Side-chain replacements in a minibinder against a thioesterase domain-containing protein

Target sequence: MSNEEHYRKLERMYASAPCNKYYAPTLQVGDGHAELIIPIRSDFFHSAGAVHGTVYFKALDDAAFFAVSSLVDDVFVLTVSFNIYLTRPISEGKMKSIGRVVHRSQRVFVAESEVVDSKGREIARGSGTFIRSTIPLSPEVNYNSIQ

Starting minibinder, 76 residues: FFFKELKGVKKMTRMVSPNGQEAYSFEFENPKLLLVVIKNGDNYYAELLDGDDAYEFSSTDFDEVKKFVFEELKKR

Predicted complex (target, then binder):
Amino acid sequence: MSNEEHYRKLERMYASAPCNKYYAPTLQVGDGHAELIIPIRSDFFHSAGAVHGTVYFKALDDAAFFAVSSLVDDVFVLTVSFNIYLTRPISEGKMKSIGRVVHRSQRVFVAESEVVDSKGREIARGSGTFIRSTIPLSPEVNYNSIQ
Amino acid sequence: FFFKELKGVKKMTRMVSPNGQEAYSFEFENPKLLLVVIKNGDNYYAELLDGDDAYEFSSTDFDEVKKFVFEELKKR
Repeated sequence: MSNEEHYRKLERMYASAPCNKYYAPTLQVGDGHAELIIPIRSDFFHSAGAVHGTVYFKALDDAAFFAVSSLVDDVFVLTVSFNIYLTRPISEGKMKSIGRVVHRSQRVFVAESEVVDSKGREIARGSGTFIRSTIPLSPEVNYNSIQ
Repeated sequence: FFFKELKGVKKMTRMVSPNGQEAYSFEFENPKLLLVVIKNGDNYYAELLDGDDAYEFSSTDFDEVKKFVFEELKKR
């Protein structure tokens, strides 16, 4: 299987995840990096009228997670821990999250991510530790070819 | 108990996978270090990340893994 096929399968797996019916994200995976876009909707808002921190975490973790997953073609990856810094509110437009791997070993990965708004301003950043799971990448997790 | 013997831990996280794999993450300050310990059945794996350097060890004997961790931490 080519690296390109792996990235496209990861994107299909992500699109099929039940939680993504709610968030409606788009994902692009490359070699050791990923980009994710979440369009802003008012049902993401807390009582003060801006996007709740849970959506920031979703954007940060998923971008870093799939950056790591791009380097792991046999098993599902798991987030062990994630540090998050929310630096600017957002209430319109879109979140663009960019993840990249900063450390890899046989079983442990560290990846960073940054979220920007439609004007390119940073609104959050984070860093996570990820490990290989024992869950195979297979059709059972929607790791599917087009056919 | 083993994890209580680790000194200087800023943050500790425990995660259990759907298939029962356990992972522990320990963050240290001064110096800044990351220790990850993974248990998968009877297999234990440890990795200490010190800046750009990584030191790893695995064993089915957890006492050997503990020895590795303490010896590496002692060097700092």

The site centred on a target strand running from L78 to N83. It also took in strand residues H103, V108, V110, T129, I131 and R132, and loop residues S105, R107 and S133 to I135. The binder faced it with a beta sheet. All structures and binding effects here were computed, and none was measured. Each variant was built from the reference, the best design up to that point, and compared with it. Replacements always name binder residues.

The first variant was E27->I/V36->T/L49->K/E56->N. E27 had hydrogen-bonded to target N83, V36 and L49 had rested against target V108 and H103, and E56 had grazed target Q106. Once these replacements were made, the predicted interaction was severely undermined. No reliable binding mode emerged. Removing a hydrogen-bonding group while making two greasy positions polar may have been too much, but no single replacement could be blamed.

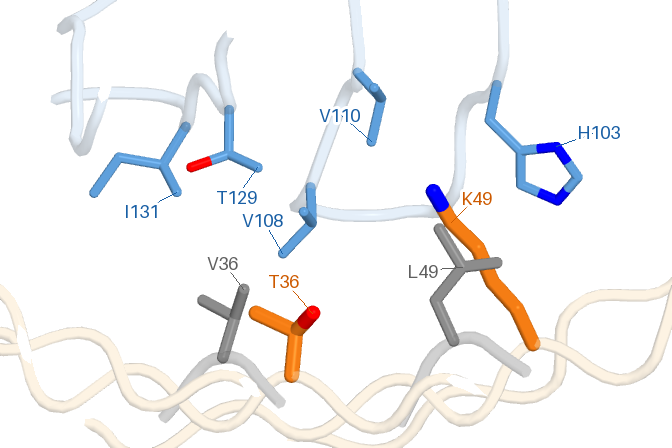
V36->T/L49->K near target H103, V108 and V110, with old side chains gray, new ones orange and target residues blue. The close-ups each come from a single predicted structure, whose polar contacts are dashed; a bond that most other predictions lack is treated as absent in the text.

E47->M replaced a fourth-strand glutamate that hydrogen-bonded to target H103 and S105 and lay against V108. With this replacement, predicted recognition of the target deteriorated. The binder could not be placed with confidence. Methionine offers similar length without a carboxylate, so the hydrogen bonds probably mattered.

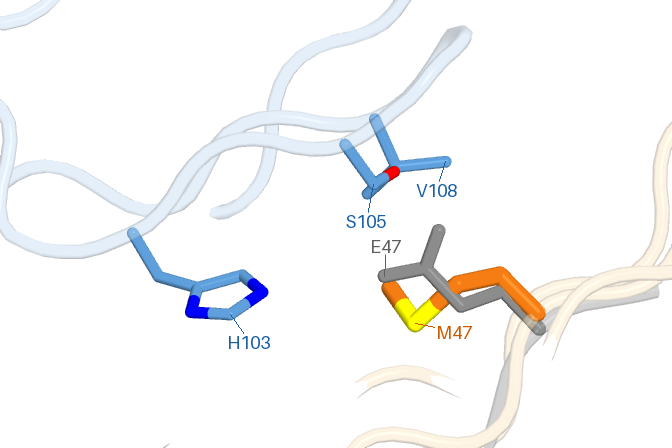
E47->M beside target H103, S105 and V108.

Q21->F altered the second strand, where glutamine hydrogen-bonded to the backbone of target R132 and touched S133. When introduced, it greatly impaired predicted binding. The pose became uncertain, plausibly because a bulky phenyl ring cannot satisfy a backbone polar group as an amide can.

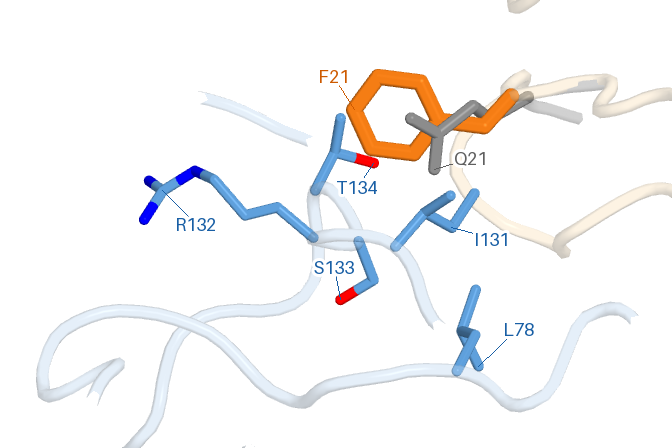
Q21->F, overlaid on the earlier pose, near target I131, R132 and S133.

In V36->Y/Y45->Q/E47->L/E56->N, the original V36 and Y45 had leaned on target V108 and R107, E47 had bonded to target H103 and S105, and E56 had brushed target Q106. Once these were made, the modelled interaction was much weaker. No dependable pose remained. The missing carboxylate at 47 was one suspect, and crowding at 36 another.

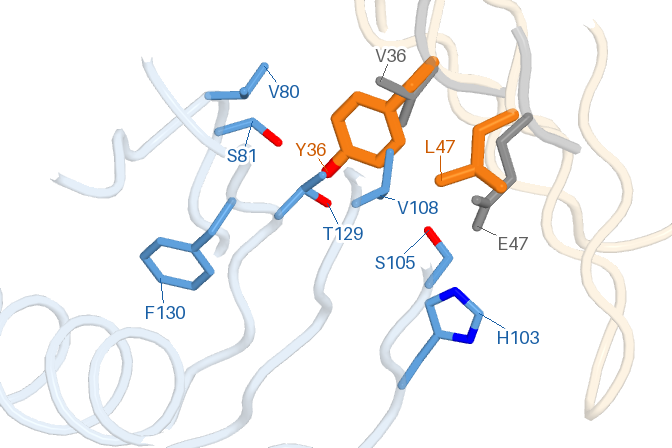
V36->Y/E47->L, overlaid on the earlier pose, near target H103, S105 and V108.

L49->F exchanged the leucine lying against target H103 for an aromatic residue. Recognition was predicted to deteriorate. The complex had no trustworthy arrangement, suggesting that a rigid ring fitted this spot less well than leucine.

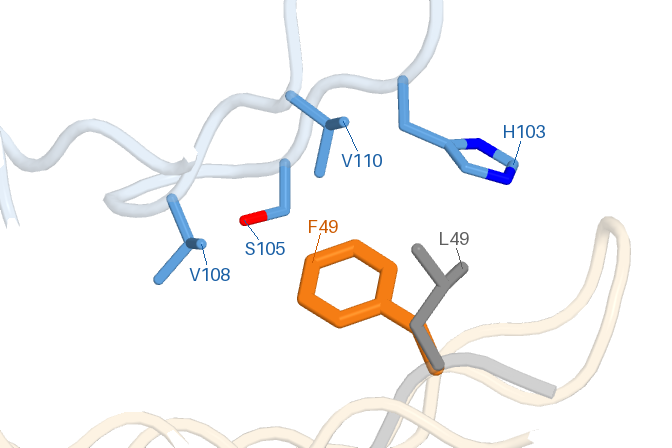
L49->F near target H103 and V110.

T13->S removed a methyl group from a first-strand residue that sat against target S81. When introduced, it improved predicted binding. S13 touched target V80 and S81 only lightly, while binder S25 gained a hydrogen bond to S81. The smaller side chain may have let the neighbouring strands settle better. This variant became the reference.

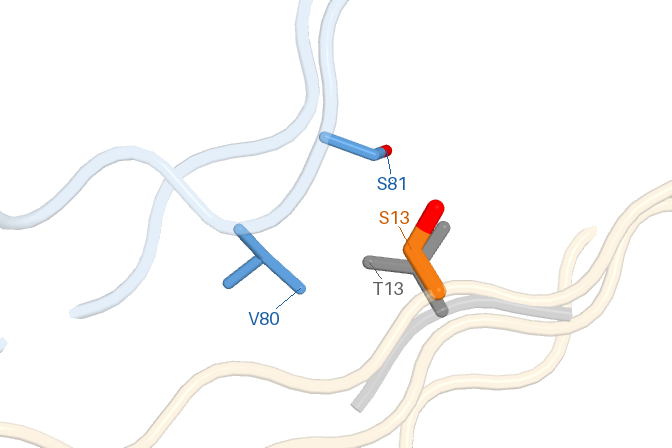
T13->S beside target V80 and S81.

Next came Y24->R/E47->I/D52->E/A54->V. Y24 and A54 had skimmed target V80 and H103, and D52 had no lasting partner. E47, in this reference, bonded to target S105 and touched V108. Once these were made, the predicted interaction was undermined. I47 still met V108 and V54 reached S105, but R24 and E52 made no stable contact, and the hydrogen bonds from binder positions 47 and 25 disappeared. Added greasy contact apparently did not repay those losses, though the four effects could not be separated.

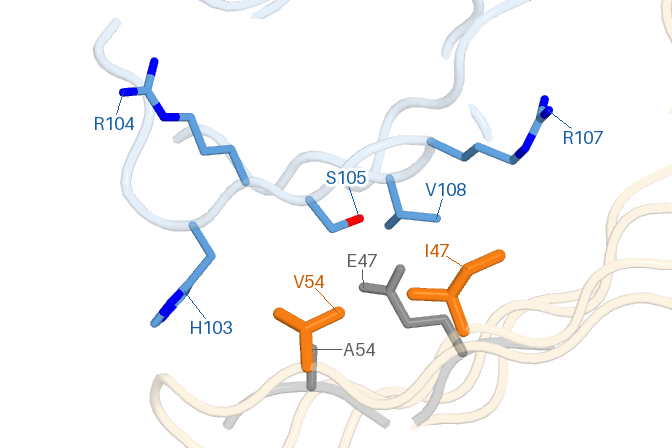
E47->I/A54->V near target H103, S105 and V108.

K11->L replaced the first-strand lysine that hydrogen-bonded to target N83. Predicted recognition deteriorated. L11 found no lasting partner, and binder S25 and E27 lost their bonds to target S81 and N83, although S13 gained one to the V80 backbone. The lysine probably supported a wider polar network.

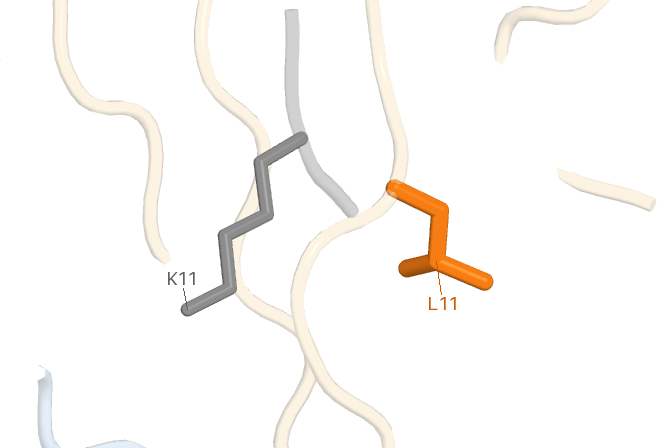
K11->L, with the old binder overlaid on the new pose and no target residue close enough to be drawn.

Y45->M changed the fourth-strand tyrosine resting on target R107. When introduced, it impaired predicted binding. M45 still met R107, so the contacts alone did not explain the loss. A flat aromatic face may suit arginine better than a flexible chain does.

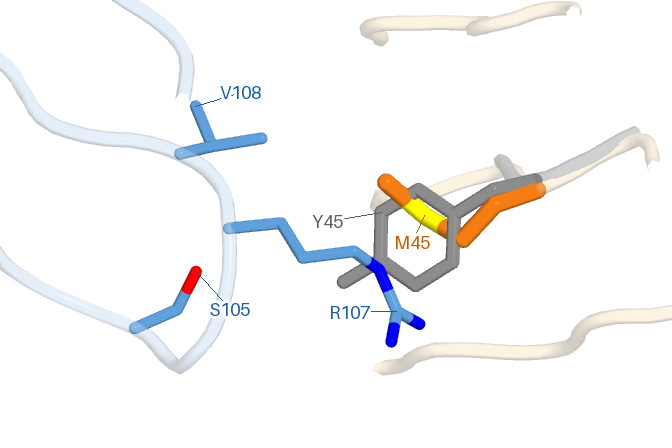
Y45->M near target R107 and V108.

S17->D placed an acid late in the first strand, where serine had only grazed target L78. Once it was made, the predicted interaction was strengthened. D17 lay against L78 and T134 and hydrogen-bonded to both the side chain and backbone of T134. Binder K11 gained bonds to target S81 and the F82 backbone, and S13 gained one to S81. Meanwhile, binder S25 lost its bond to S81, and M15 drew away from target L78 and I131. The carboxylate probably anchored the target loop well enough to outweigh these losses. The replacement joined T13->S in the reference.

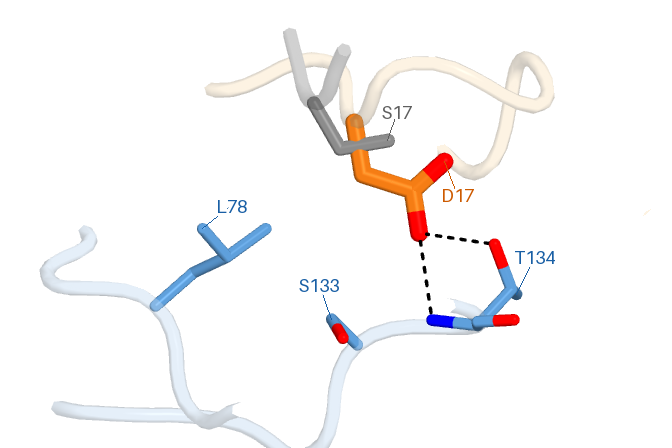
S17->D beside target L78, S133 and T134.

A23->W enlarged a second-strand alanine that now sat against target I131. Recognition was predicted to deteriorate sharply. W23 touched target L78, V80 and I131, but binder K11 and S13 lost the hydrogen bonds they had just gained. Even on a hydrophobic patch, the large ring seemed to act as a wedge that displaced polar partners.

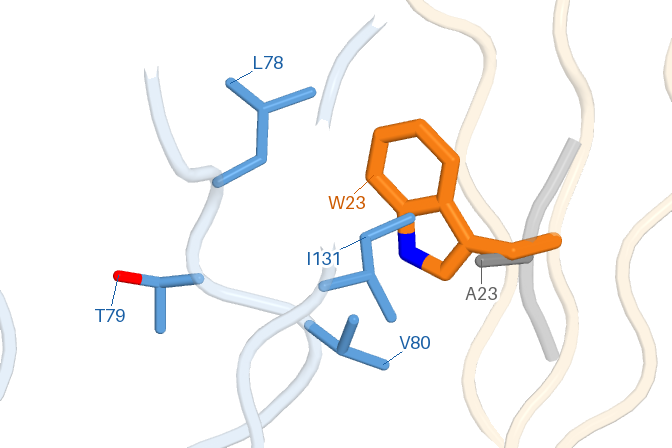
A23->W among target L78, V80 and I131.

S13->K revisited the serine that now touched target V80 and hydrogen-bonded to S81. When introduced, it impaired predicted binding. K13 lay against S81 without bonding to it. Binder K11 also lost its bond to S81, and A23 left target I131, though M15 regained L78. Since serine outperformed both threonine and lysine, space here was probably limited.

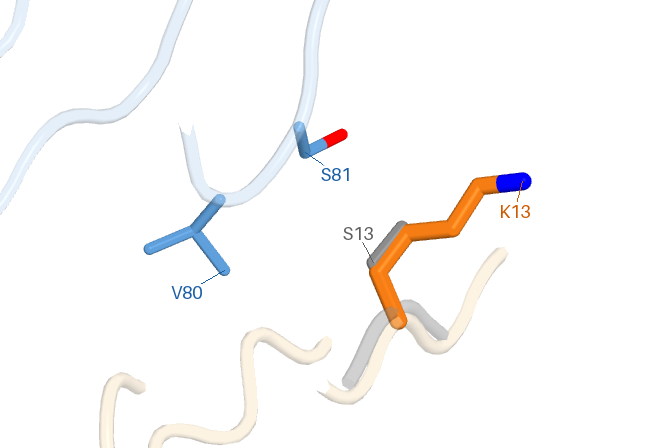
S13->K beside target V80 and S81.

P18->E changed the loop proline that lay against target I135. Once it was made, the modelled interaction was undermined. E18 had no stable partner, and binder A23 again left target I131 while M15 regained L78. Proline likely supplied both a nonpolar surface for the isoleucine and a firm turn.

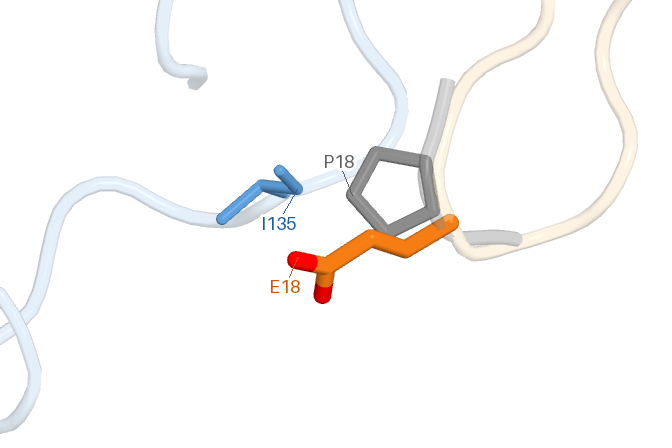
P18->E near target I135.

Y45->W put a larger ring in place of the tyrosine on target R107. Predicted recognition continued essentially unaltered. W45 kept R107 and also reached Q106. Together with the methionine result, this suggested that an aromatic face mattered more than extra area. The reference kept tyrosine.

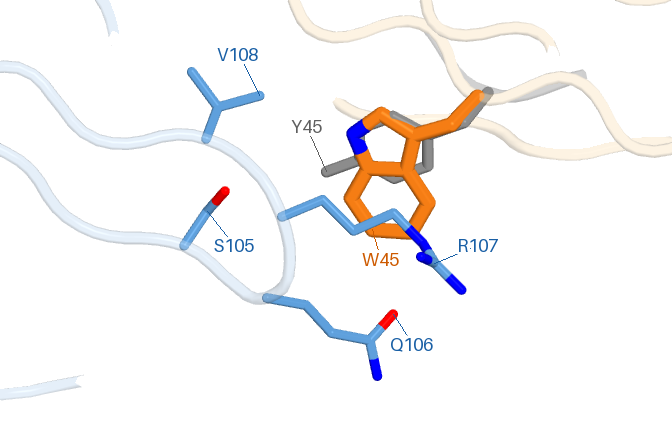
Y45->W near target Q106 and R107.

N40->D charged a third-strand residue at the fringe of target T134. When introduced, it had no appreciable effect on predicted binding. D40 remained just as marginal, probably too loosely engaged for its charge to count, and it was not retained.

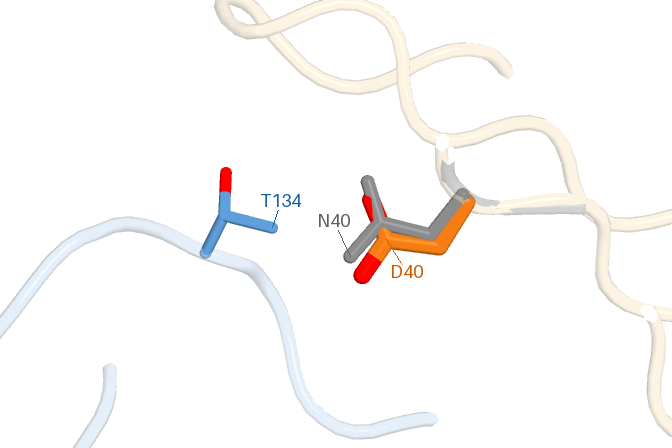
N40->D near target T134.

In M15->P/V36->L/Y45->W/E47->Y, the old M15, V36 and Y45 had contacted target V80, V108 and R107 respectively, while E47 had bonded to target H103 and S105. Once these were made, the predicted interaction was badly undermined. No credible pose was found. Y45->W had been tolerated alone, so suspicion fell on the others, notably a proline that could disrupt the strand and another loss of the carboxylate at 47.

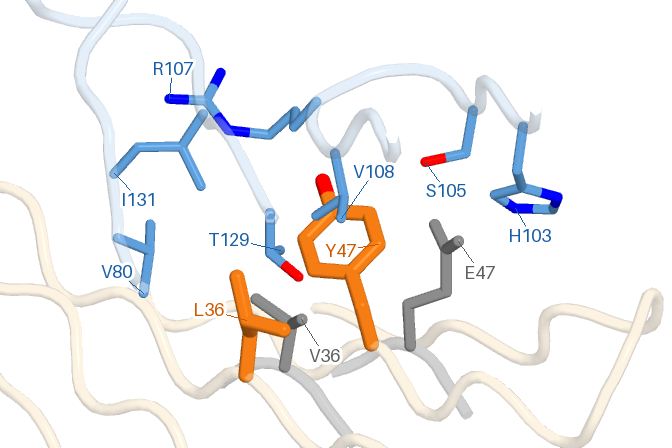
V36->L/E47->Y near target H103, S105 and V108.

F1->S/R14->K/S25->A/K66->R involved three residues with no lasting target contact, along with S25, which by now only brushed target V80 and S81. Recognition was predicted to improve. A25 brushed the same residues and the other three stayed unengaged, so the contacts offered no explanation and no one replacement earned the credit. This variant became the reference.

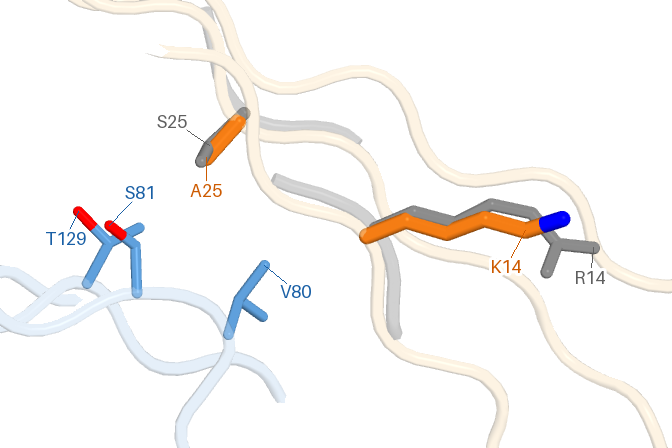
R14->K/S25->A, with target V80, S81 and T129.

That last variant was the best overall and was predicted to bind far better than the start, with a confidently modelled interface. It carried F1->S/T13->S/R14->K/S17->D/S25->A/K66->R.

Final sequence: SFFKELKGVKKMSKMVDPNGQEAYAFEFENPKLLLVVIKNGDNYYAELLDGDDAYEFSSTDFDEVRKFVFEELKKR

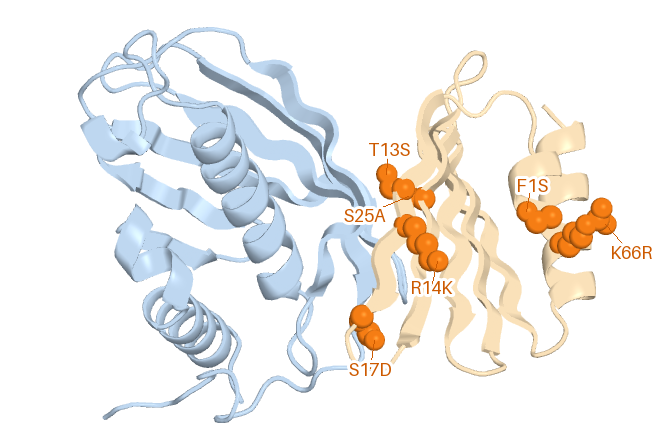
The final complex, with the target pale blue, the binder pale orange and side chains that differ from the start as orange spheres.

For this target, the predictions favored a modest hydrophobic centre ringed by hydrogen bonds. At the centre, binder M15, A23, V36 and I38 covered target L78, V80, V108 and I131, with a small side chain preferred to tryptophan at 23. Along target S81 to N83, the favored design had lysine at 11, a compact serine at 13 and glutamate at 27. At target R132 to I135, it had aspartate at 17, proline at 18 and amides at 19 and 21. Near target H103 to R107, the predictions favored glutamate at 47, leucine at 49 and an aromatic ring at 45. The preferences at 15, 27 and 36 were seen only in combined replacements, and 19 and 38 were never varied.

The predictions argued against trading hydrogen-bonding side chains for greasy ones at 11, 21 and 47, adding bulk at 13, 23 or 49, and replacing the proline at 18 with an acid.